# Minibinder design against KRAB-A domain-containing protein 2-like

A helix-borne arginine stands out at this binding site, a positive charge beside a stretch of hydrophobic surface. The target is KRAB-A domain-containing protein 2-like from Centruroides vittatus, possibly a single domain of it. All structures and binding outcomes here are model predictions, with no assay behind them.

Target sequence: MSVKRRFYEIMDELVASKKDNNFYLNTDKYAKCLEEVKAAKNMKKKLAVHYRHIKRYDILNVGGEEKLIAPMKEENGEISYYICYDDLFNILKETHVAVGHGGRTRMLKECNRKYKNVTVEATMIYLKLCQPCQKKQKTLKRALSSDLYFTVK

Starting binder, 67 residues: QQQDVRALLAAFRGYHQELARMRRAGASDEEIENYAERFLNMMDKRVDEMVARFEAREASKKGKKGQ

Backbone model:
Amino acid sequence: MSVKRRFYEIMDELVASKKDNNFYLNTDKYAKCLEEVKAAKNMKKKLAVHYRHIKRYDILNVGGEEKLIAPMKEENGEISYYICYDDLFNILKETHVAVGHGGRTRMLKECNRKYKNVTVEATMIYLKLCQPCQKKQKTLKRALSSDLYFTVK
Amino acid sequence: QQQDVRALLAAFRGYHQELARMRRAGASDEEIENYAERFLNMMDKRVDEMVARFEAREASKKGKKGQ
């Protein structure tokens, strides 16, 4: 059984056990959220529900593809993406490679910077299932980075 | 199994609440890092055990289907 399949078998139980599952957007919910945000932004007279949507979400066009993002507080701020649940494993894998197969601290910092709805528990489960990283755990005896986890999740 | 997952999620919720409290209280970056390190080190074993239980359960299901 693939590591990706094992990851989602565990994550599906976590998602099912959550009382309020607003952070895990499947493909249908992600697409619906995009349409609702677009509708709210185009509404001439906005209701409270429309303001809640545009307060929580914004849309960025990246290479002709519309992406859900957290609204930017400042023009030159970093972009924080909402991800689709089906992409979660691939995003964690790509992020782990991007930080050089770094440990938990570096992984969490990078995920928190780039993504709004990538959780600590998903990250830790991924790292436990990553066989190459399990074998490299001996080399991560250094003190953790001084950079802090500033998760909003 | 579900009880273990609920306990783990409750622990992570408490972690995020404590980080938020520390930031509001003006805790230094070092204080926040030290708390995060201690909490996540403690949780590392719990996540290991949870993953191991899931893997053992899946191996047991394959054995039962073979009978």
């Amino acid at each position: 059984m693939s590591v990706k399949r094992r990851f989602y078998e565990i994550m599906d139980e976590l998602v099912a056990s959550k009382k309020d599952n607003n952070f895990y957007l499947n493909t249908d919910k992600y697409a619906k959220c995009l349409e609702e945000v677009k509708a709210a932004k185009n509404m001439k007279k906005k209701l409270a529900v429309h303001y809640r949507h545009i307060k929580r979400y914004d849309i960025l066009n990246v290479g002709g593809e519309e992406k859900l993002i957290a609204p930017m507080k400042e023009e030159n701020g970093e972009i924080s993406y909402y991800i689709c649940y089906d992409d979660l494993f691939n995003i964690l894998k790509e992020t782990h490679v991007a930080v050089g197969h770094g440990g938990r601290t570096r992984m969490l910092k990078e995920c928190n910077r780039k993504y709004k709805n990538v959780t600590v528990e998903a990250t830790m489960i991924y790292l436990k299932l990553c066989q190459p990283c399990q074998k490299k755990q001996k080399t991560l005896k250094r003190a953790l980075s001084s950079d802090l986890y500033f998760t909003v999740k | 199994q579900q009880q273990d997952v609920r306990a783990l999620l409750a622990a992570f919720r408490g972690y995020h609440q404590e980080l938020a409290r520390m930031r509001r209280a003006g805790a230094s970056d070092e204080e926040i890092e030290n708390y995060a390190e201690r909490f996540l080190n403690m949780m590392d074993k719990r996540v290991d055990e949870m993953v191991a239980r899931f893997e053992a359960r899946e191996a047991s299901k394959k054995g039962k289907k073979g009978q």

Target residues take three-letter names, so that arginine is Arg104, while binder residues are spelled out. The binder's first helix initially rests on Leu14, Val120 and Glu121, and its second runs from Arg104 past Met124, Ile125 and Lys128 to Ile10. The starting binder is the first running best.

## Design 1

Glutamate 33, with no stable contact, changes to threonine, and asparagine 41, hydrogen-bonded to Arg104, to glycine. I'd call the pair a loser for predicted binding. Threonine reaches Tyr149, but glycine hardly meets Arg104, and the leucine 40 backbone loses its hydrogen bond there. A looser hold on the arginine may be the cost.

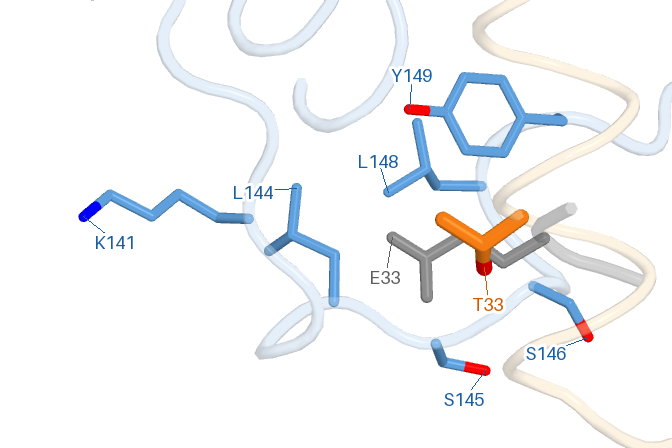
Glutamate 33 to threonine near Leu144, Ser146 and Tyr149, with the old side chain gray, the new one orange and target residues blue. Dashes in these pictures mark polar contacts in a single prediction; some don't hold up in repeat predictions, and the text doesn't count them.

## Design 2

Glutamine 2, grazing Ser17, changes to lysine, and valine 47, packed against Met124 and Ile125, to tyrosine. In this model, the changes appear to leave the binder far worse at binding. No reliable placement emerges. Tyrosine may be too bulky for this patch, though the lysine could contribute.

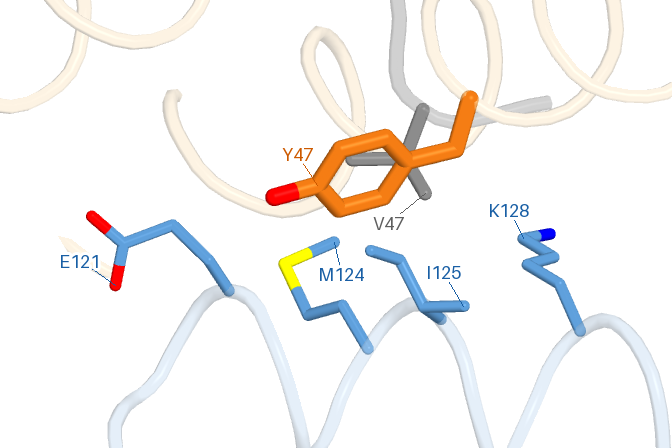
Valine 47 to tyrosine near Met124, Ile125 and Lys128.

## Design 3

Aspartate 29, without a lasting contact, changes to phenylalanine. Leucine 40, which lies against Arg104 and hydrogen-bonds to it through the backbone, changes to glutamate. As far as predicted binding goes, this is strongly detrimental. Phenylalanine finds no partner, while glutamate touches Leu108 and forms a salt bridge with Arg104. Losing the backbone bond and placing charge by hydrophobic surface may outweigh that bridge.

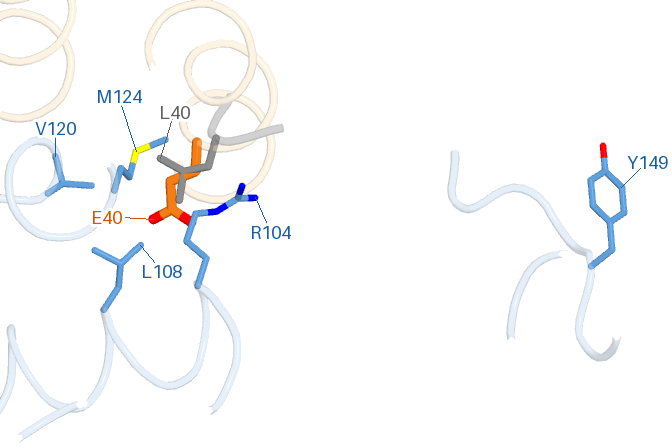
Leucine 40 to glutamate among Arg104, Leu108, Val120 and Met124.

## Design 4

Valine 47, against Met124 and Ile125, changes to isoleucine, and glutamate 58, close to the like-charged Glu9, to methionine. The predicted binding verdict is improved, and both changes enter the running best. Isoleucine keeps the same partners, and methionine only brushes Glu9. Fuller packing, relief of repulsion or both could account for the gain.

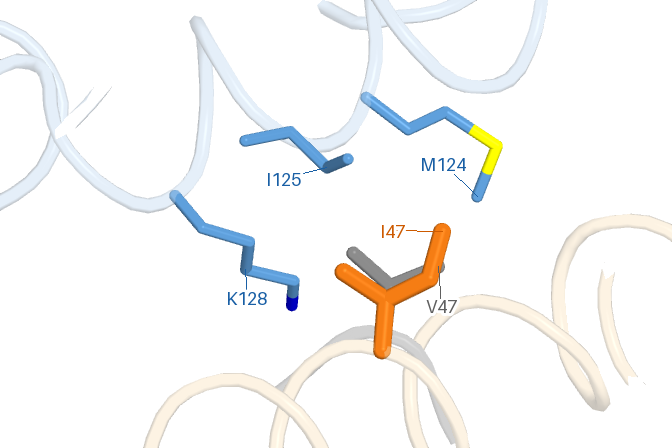
Valine 47 to isoleucine beside Met124, Ile125 and Lys128.

## Design 5

Glutamine 1, hydrogen-bonded to Glu13, changes to asparagine, and arginine 23, with no consistent contact, to leucine. This variant is one to drop, as it is predicted to bind worse. The shorter amide scarcely reaches Glu13, leucine gains nothing, and aspartate 48 loses its salt bridge to Lys128. The lost polar contacts may explain the decline.

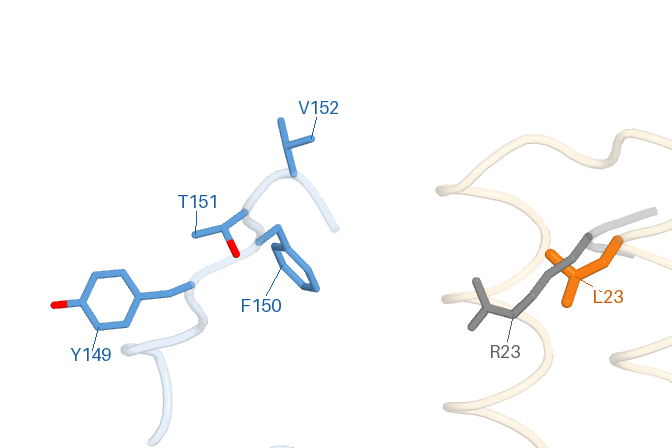
Arginine 23 to leucine near Tyr149, Phe150 and Val152.

## Design 6

Glutamate 33, still unpartnered, changes to tyrosine, and asparagine 41, hydrogen-bonded to Arg104, to aspartate. I'd call these changes a winner for predicted binding, and the running best takes both. Aspartate forms a salt bridge with Arg104, adding charge attraction at nearly the same size. That is the visible gain, since tyrosine makes no stable contact, but neither change is tested alone.

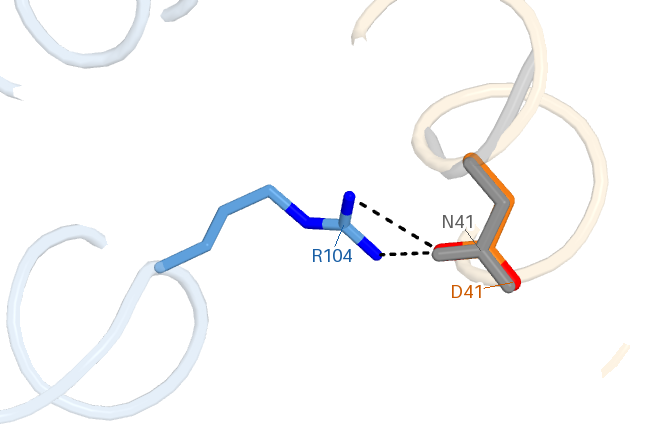
Asparagine 41 to aspartate beside Arg104.

## Design 7

Aspartate 41 and aspartate 48, salt-bridged to Arg104 and Lys128 respectively, each change to tyrosine. The model has this design binding far worse, and cannot place it with confidence. Bulky neutral rings probably make poor substitutes for small acids facing positive charges.

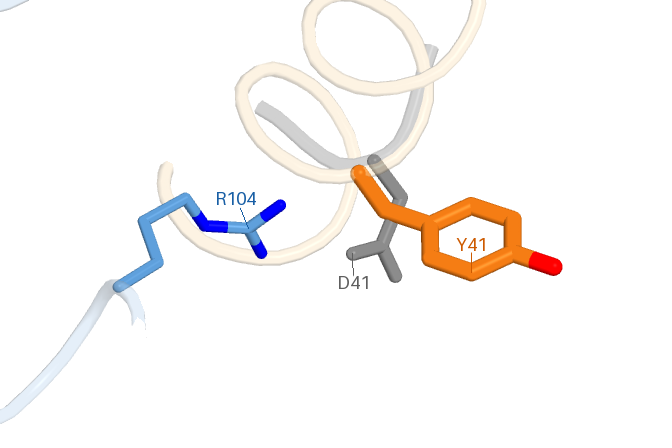
Aspartate 41 to tyrosine beside Arg104, with the variant laid onto the earlier pose.

## Design 8

Glutamate 37 changes to arginine and aspartate 41 to asparagine; both acids form salt bridges with Arg104. For binding, the computed effect is severely detrimental. Asparagine keeps a hydrogen bond to Arg104, while the new arginine makes only glancing contact. Earlier designs tolerate asparagine here, so I suspect the charge reversal at 37 adds much of the damage.

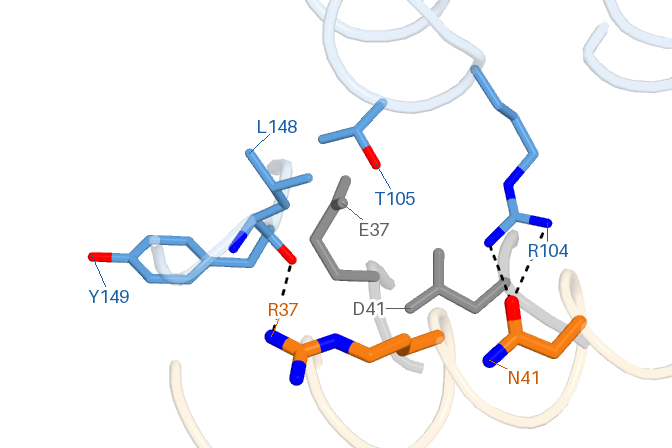
Glutamate 37 to arginine and aspartate 41 to asparagine near Arg104, Thr105 and Tyr149.

## Design 9

Leucine 9, against Leu14, Ser17 and Lys18, changes to glutamine. Phenylalanine 54, against Arg6, Glu9 and Ile10, changes to tyrosine. The verdict on modelled binding is that it worsens. Glutamine retains only Lys18, and tyrosine hydrogen-bonds to Glu9 but leaves Ile10. Both give up hydrophobic packing, which the new bond apparently cannot repay.

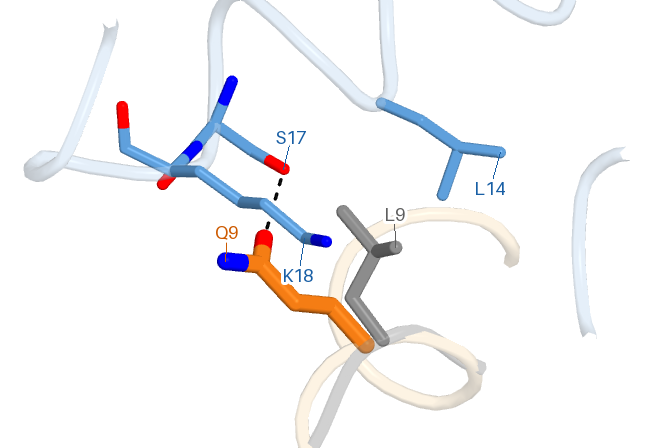
Leucine 9 to glutamine near Leu14, Ser17 and Lys18, with the old binder laid onto the new pose.

## Design 10

Glutamate 37, salt-bridged to Arg104, changes to alanine, and isoleucine 47, against Met124, Ile125 and Lys128, to threonine. The variant is a drop, with much poorer predicted binding. Its position on the target is uncertain. Removing the acid or putting a hydroxyl on the hydrophobic patch could each be responsible.

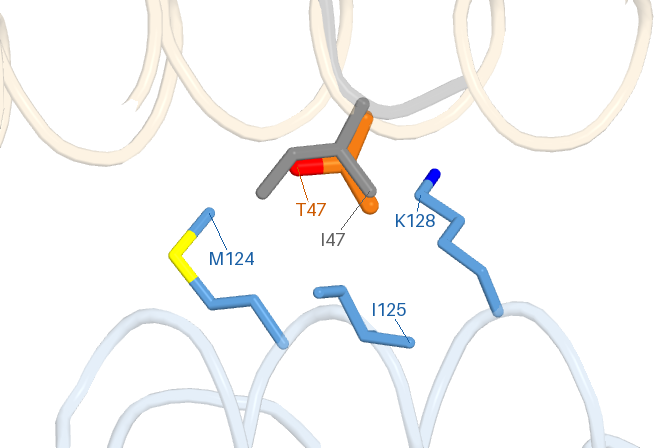
Isoleucine 47 to threonine near Met124, Ile125 and Lys128, with the variant laid onto the earlier pose.

## Design 11

Leucine 8, just brushing Leu14, changes to methionine, and phenylalanine 54, against Arg6, Glu9 and Ile10, to aspartate. I'd call this a heavy loser for predicted binding. Methionine reaches Ile125 and aspartate pairs with Arg6, but isoleucine 47 and methionine 50 both leave Ile125. As in design 9, a polar bond seems a poor trade for covering Ile10.

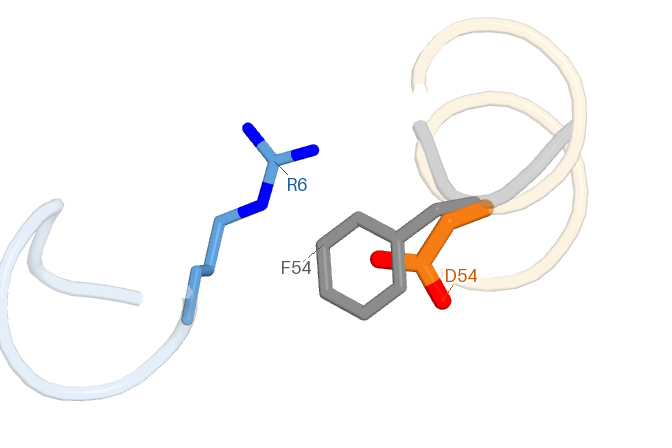
Phenylalanine 54 to aspartate beside Arg6, with the old binder laid onto the new pose.

## Design 12

Glutamine 2, hydrogen-bonded to Ser17, changes to glycine, and aspartate 48, salt-bridged to Lys128, to tryptophan. In this model, the pair appears to weaken binding. Glycine loses touch with the target, and tryptophan lies against Lys128 and Gln134. The added packing probably falls short of replacing the hydrogen bond and salt bridge.

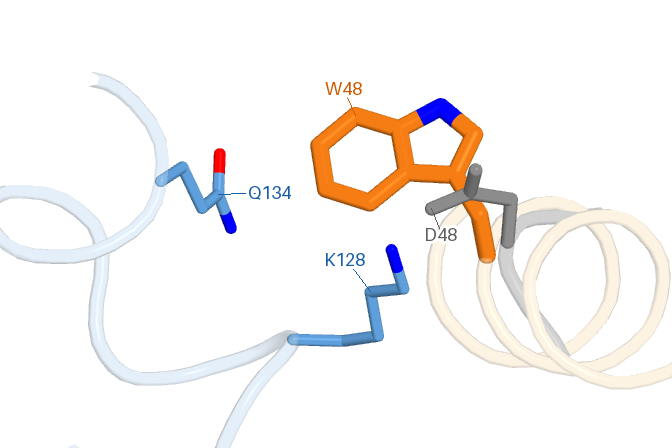
Aspartate 48 to tryptophan near Lys128 and Gln134, with the old binder laid onto the new pose.

## Design 13

Phenylalanine 12, against Val120 and Glu121, changes to tyrosine, and leucine 40, packed and backbone-bonded to Arg104, to histidine. As far as expected binding goes, the result is highly detrimental. The model settles on no dependable arrangement. Both changes bring polar groups toward hydrophobic surface, a plausible but unconfirmed cause.

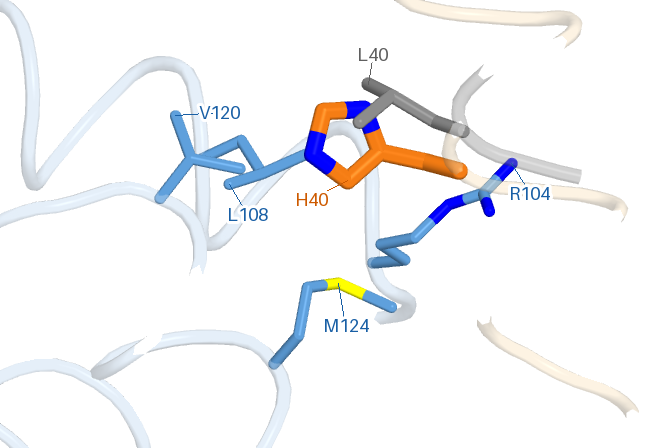
Leucine 40 to histidine among Arg104, Leu108, Val120 and Met124.

## Design 14

Valine 51, in marginal contact with Ile10, Lys128 and Leu129, changes to isoleucine, and glutamate 55, salt-bridged to Arg6, to aspartate. Predicted binding improves on this verdict, and both changes join the running best. Isoleucine packs properly against those same residues, aspartate keeps the bridge, and methionine 50 gains Leu14. The extra carbon likely fills a gap, though the shorter acid may also help.

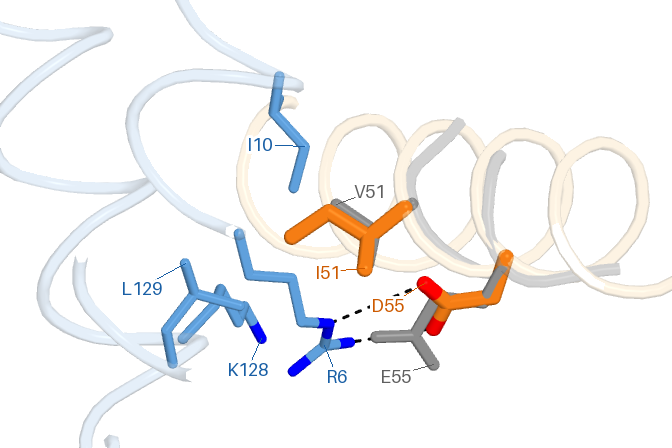
Valine 51 to isoleucine and glutamate 55 to aspartate near Arg6, Ile10, Lys128 and Leu129, with the old binder laid onto the new pose.

## Design 15

Isoleucine 32, against Ser146, changes to asparagine, and aspartate 41, salt-bridged to Arg104, to glutamine. This variant is a drop, predicted to bind far worse. Asparagine loses Ser146 and glutamine only skims Arg104. The binder shifts, giving up Asp147 and Phe150, which suggests that one or both original residues help hold it in register.

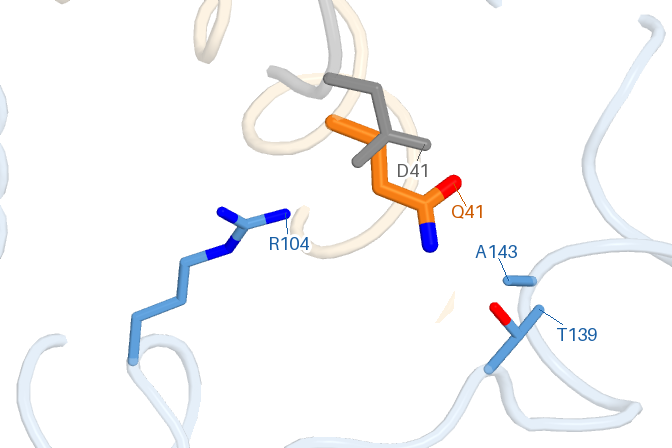
Aspartate 41 to glutamine near Arg104, Thr139 and Ala143.

## Design 16

Phenylalanine 12, against Val120, Glu121 and Met124, changes to tyrosine. Glutamate 37, bonded to Arg104 and Tyr149, changes to glycine. I'd call the combination a major loser in the binding prediction. The binder moves, tyrosine hydrogen-bonds to Glu121 but leaves Met124, and glycine loses both of glutamate's bonds. Either change could be costly, and glycine may also destabilize the helix.

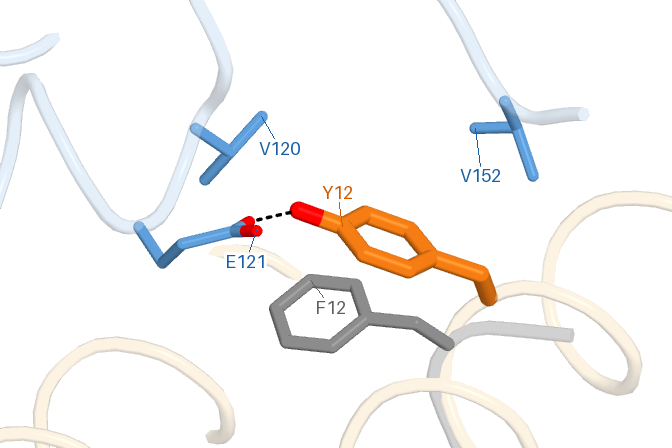
Phenylalanine 12 to tyrosine near Val120, Glu121 and Val152, with the old binder laid onto the new pose.

## Design 17

Tyrosine 33, now against Arg142 and Tyr149, changes back to glutamate, and methionine 50, against Leu14 and Ile125, to phenylalanine. In this model, the binder appears to come out worse at binding. Glutamate pairs with Lys109, phenylalanine trades Ile125 for Ile10, and the first helix loses Asp147 and Phe150. Reduced contact with the target's C-terminal region or with Ile125 may be responsible.

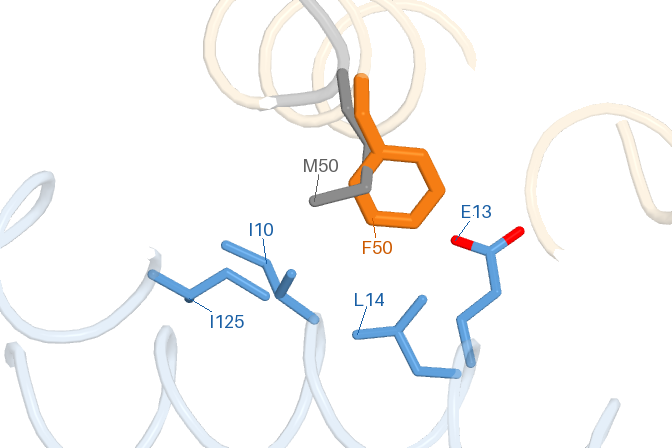
Methionine 50 to phenylalanine among Ile10, Leu14 and Ile125.

## Design 18

Leucine 9, against Leu14, Lys18 and Glu121, changes to phenylalanine, as does tyrosine 15, which lightly touches Tyr149. For predicted binding, the pair is detrimental. Phenylalanine 9 loses Glu121, and phenylalanine 15 has no stable contact. Methionine 50 also leaves Leu14 and isoleucine 51 leaves Ile10, so the larger side chain at 9 may disturb nearby packing.

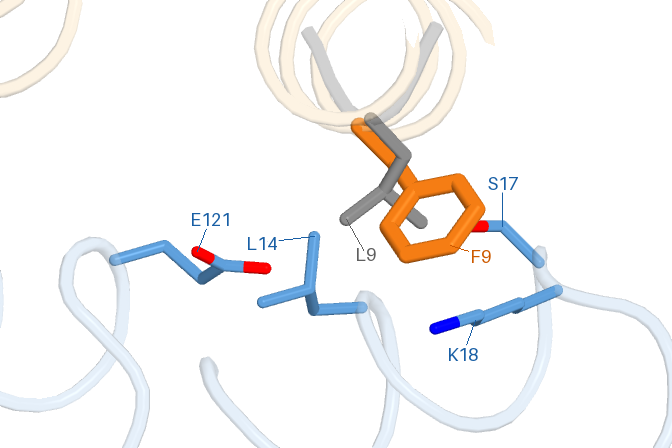
Leucine 9 to phenylalanine near Leu14, Ser17, Lys18 and Glu121.

## What the target wants

Design 14 is the overall best, with a confidently modelled interface and far better predicted binding than the start. It carries tyrosine 33, aspartate 41, isoleucine 47, isoleucine 51, aspartate 55 and methionine 58.

Final sequence: QQQDVRALLAAFRGYHQELARMRRAGASDEEIYNYAERFLDMMDKRIDEMIARFDARMASKKGKKGQ

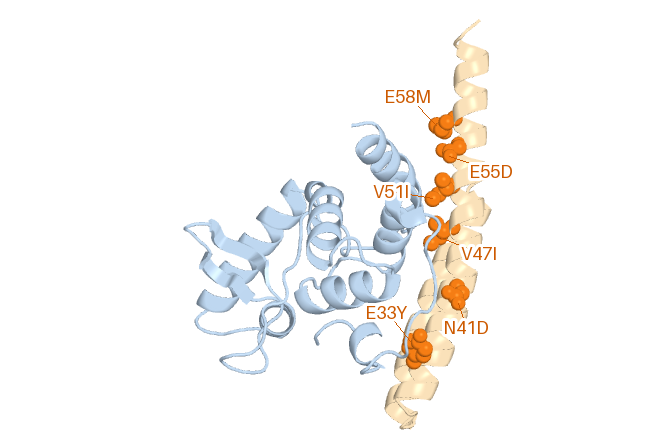
The final complex, with the target pale blue, the binder pale orange and side chains that differ from the start as orange spheres.

The predictions favor acids facing the target's positive charges: glutamate 37 and aspartate 41 at Arg104, aspartates 44 and 48 at Lys128, and aspartate 55 at Arg6. Leucine 40 supports Arg104 with packing and a backbone bond. Near Glu9 and Glu13, the favored design has neutral methionine 58 and positive arginine 57.

They also favor closely fitted hydrophobic side chains: isoleucines 47 and 51 and methionine 50 across Ile10, Leu14, Met124, Ile125 and Leu129, leucine 9 on Leu14, phenylalanine 12 on Val120 and Met124, and phenylalanine 54 on Ile10. Leucine 19, arginine 23, isoleucine 32 and tyrosine 33 extend the interface along the target's C-terminal region.

The predictions argue against removing the acids at 37, 41 or 48, adding polar groups at 9, 12, 40, 47 or 54, and placing aromatic rings at 9, 47 or 50. A new salt bridge or hydrogen bond is no assurance of a gain when it displaces packing. Because every design pairs two changes, each single-position preference remains an inference.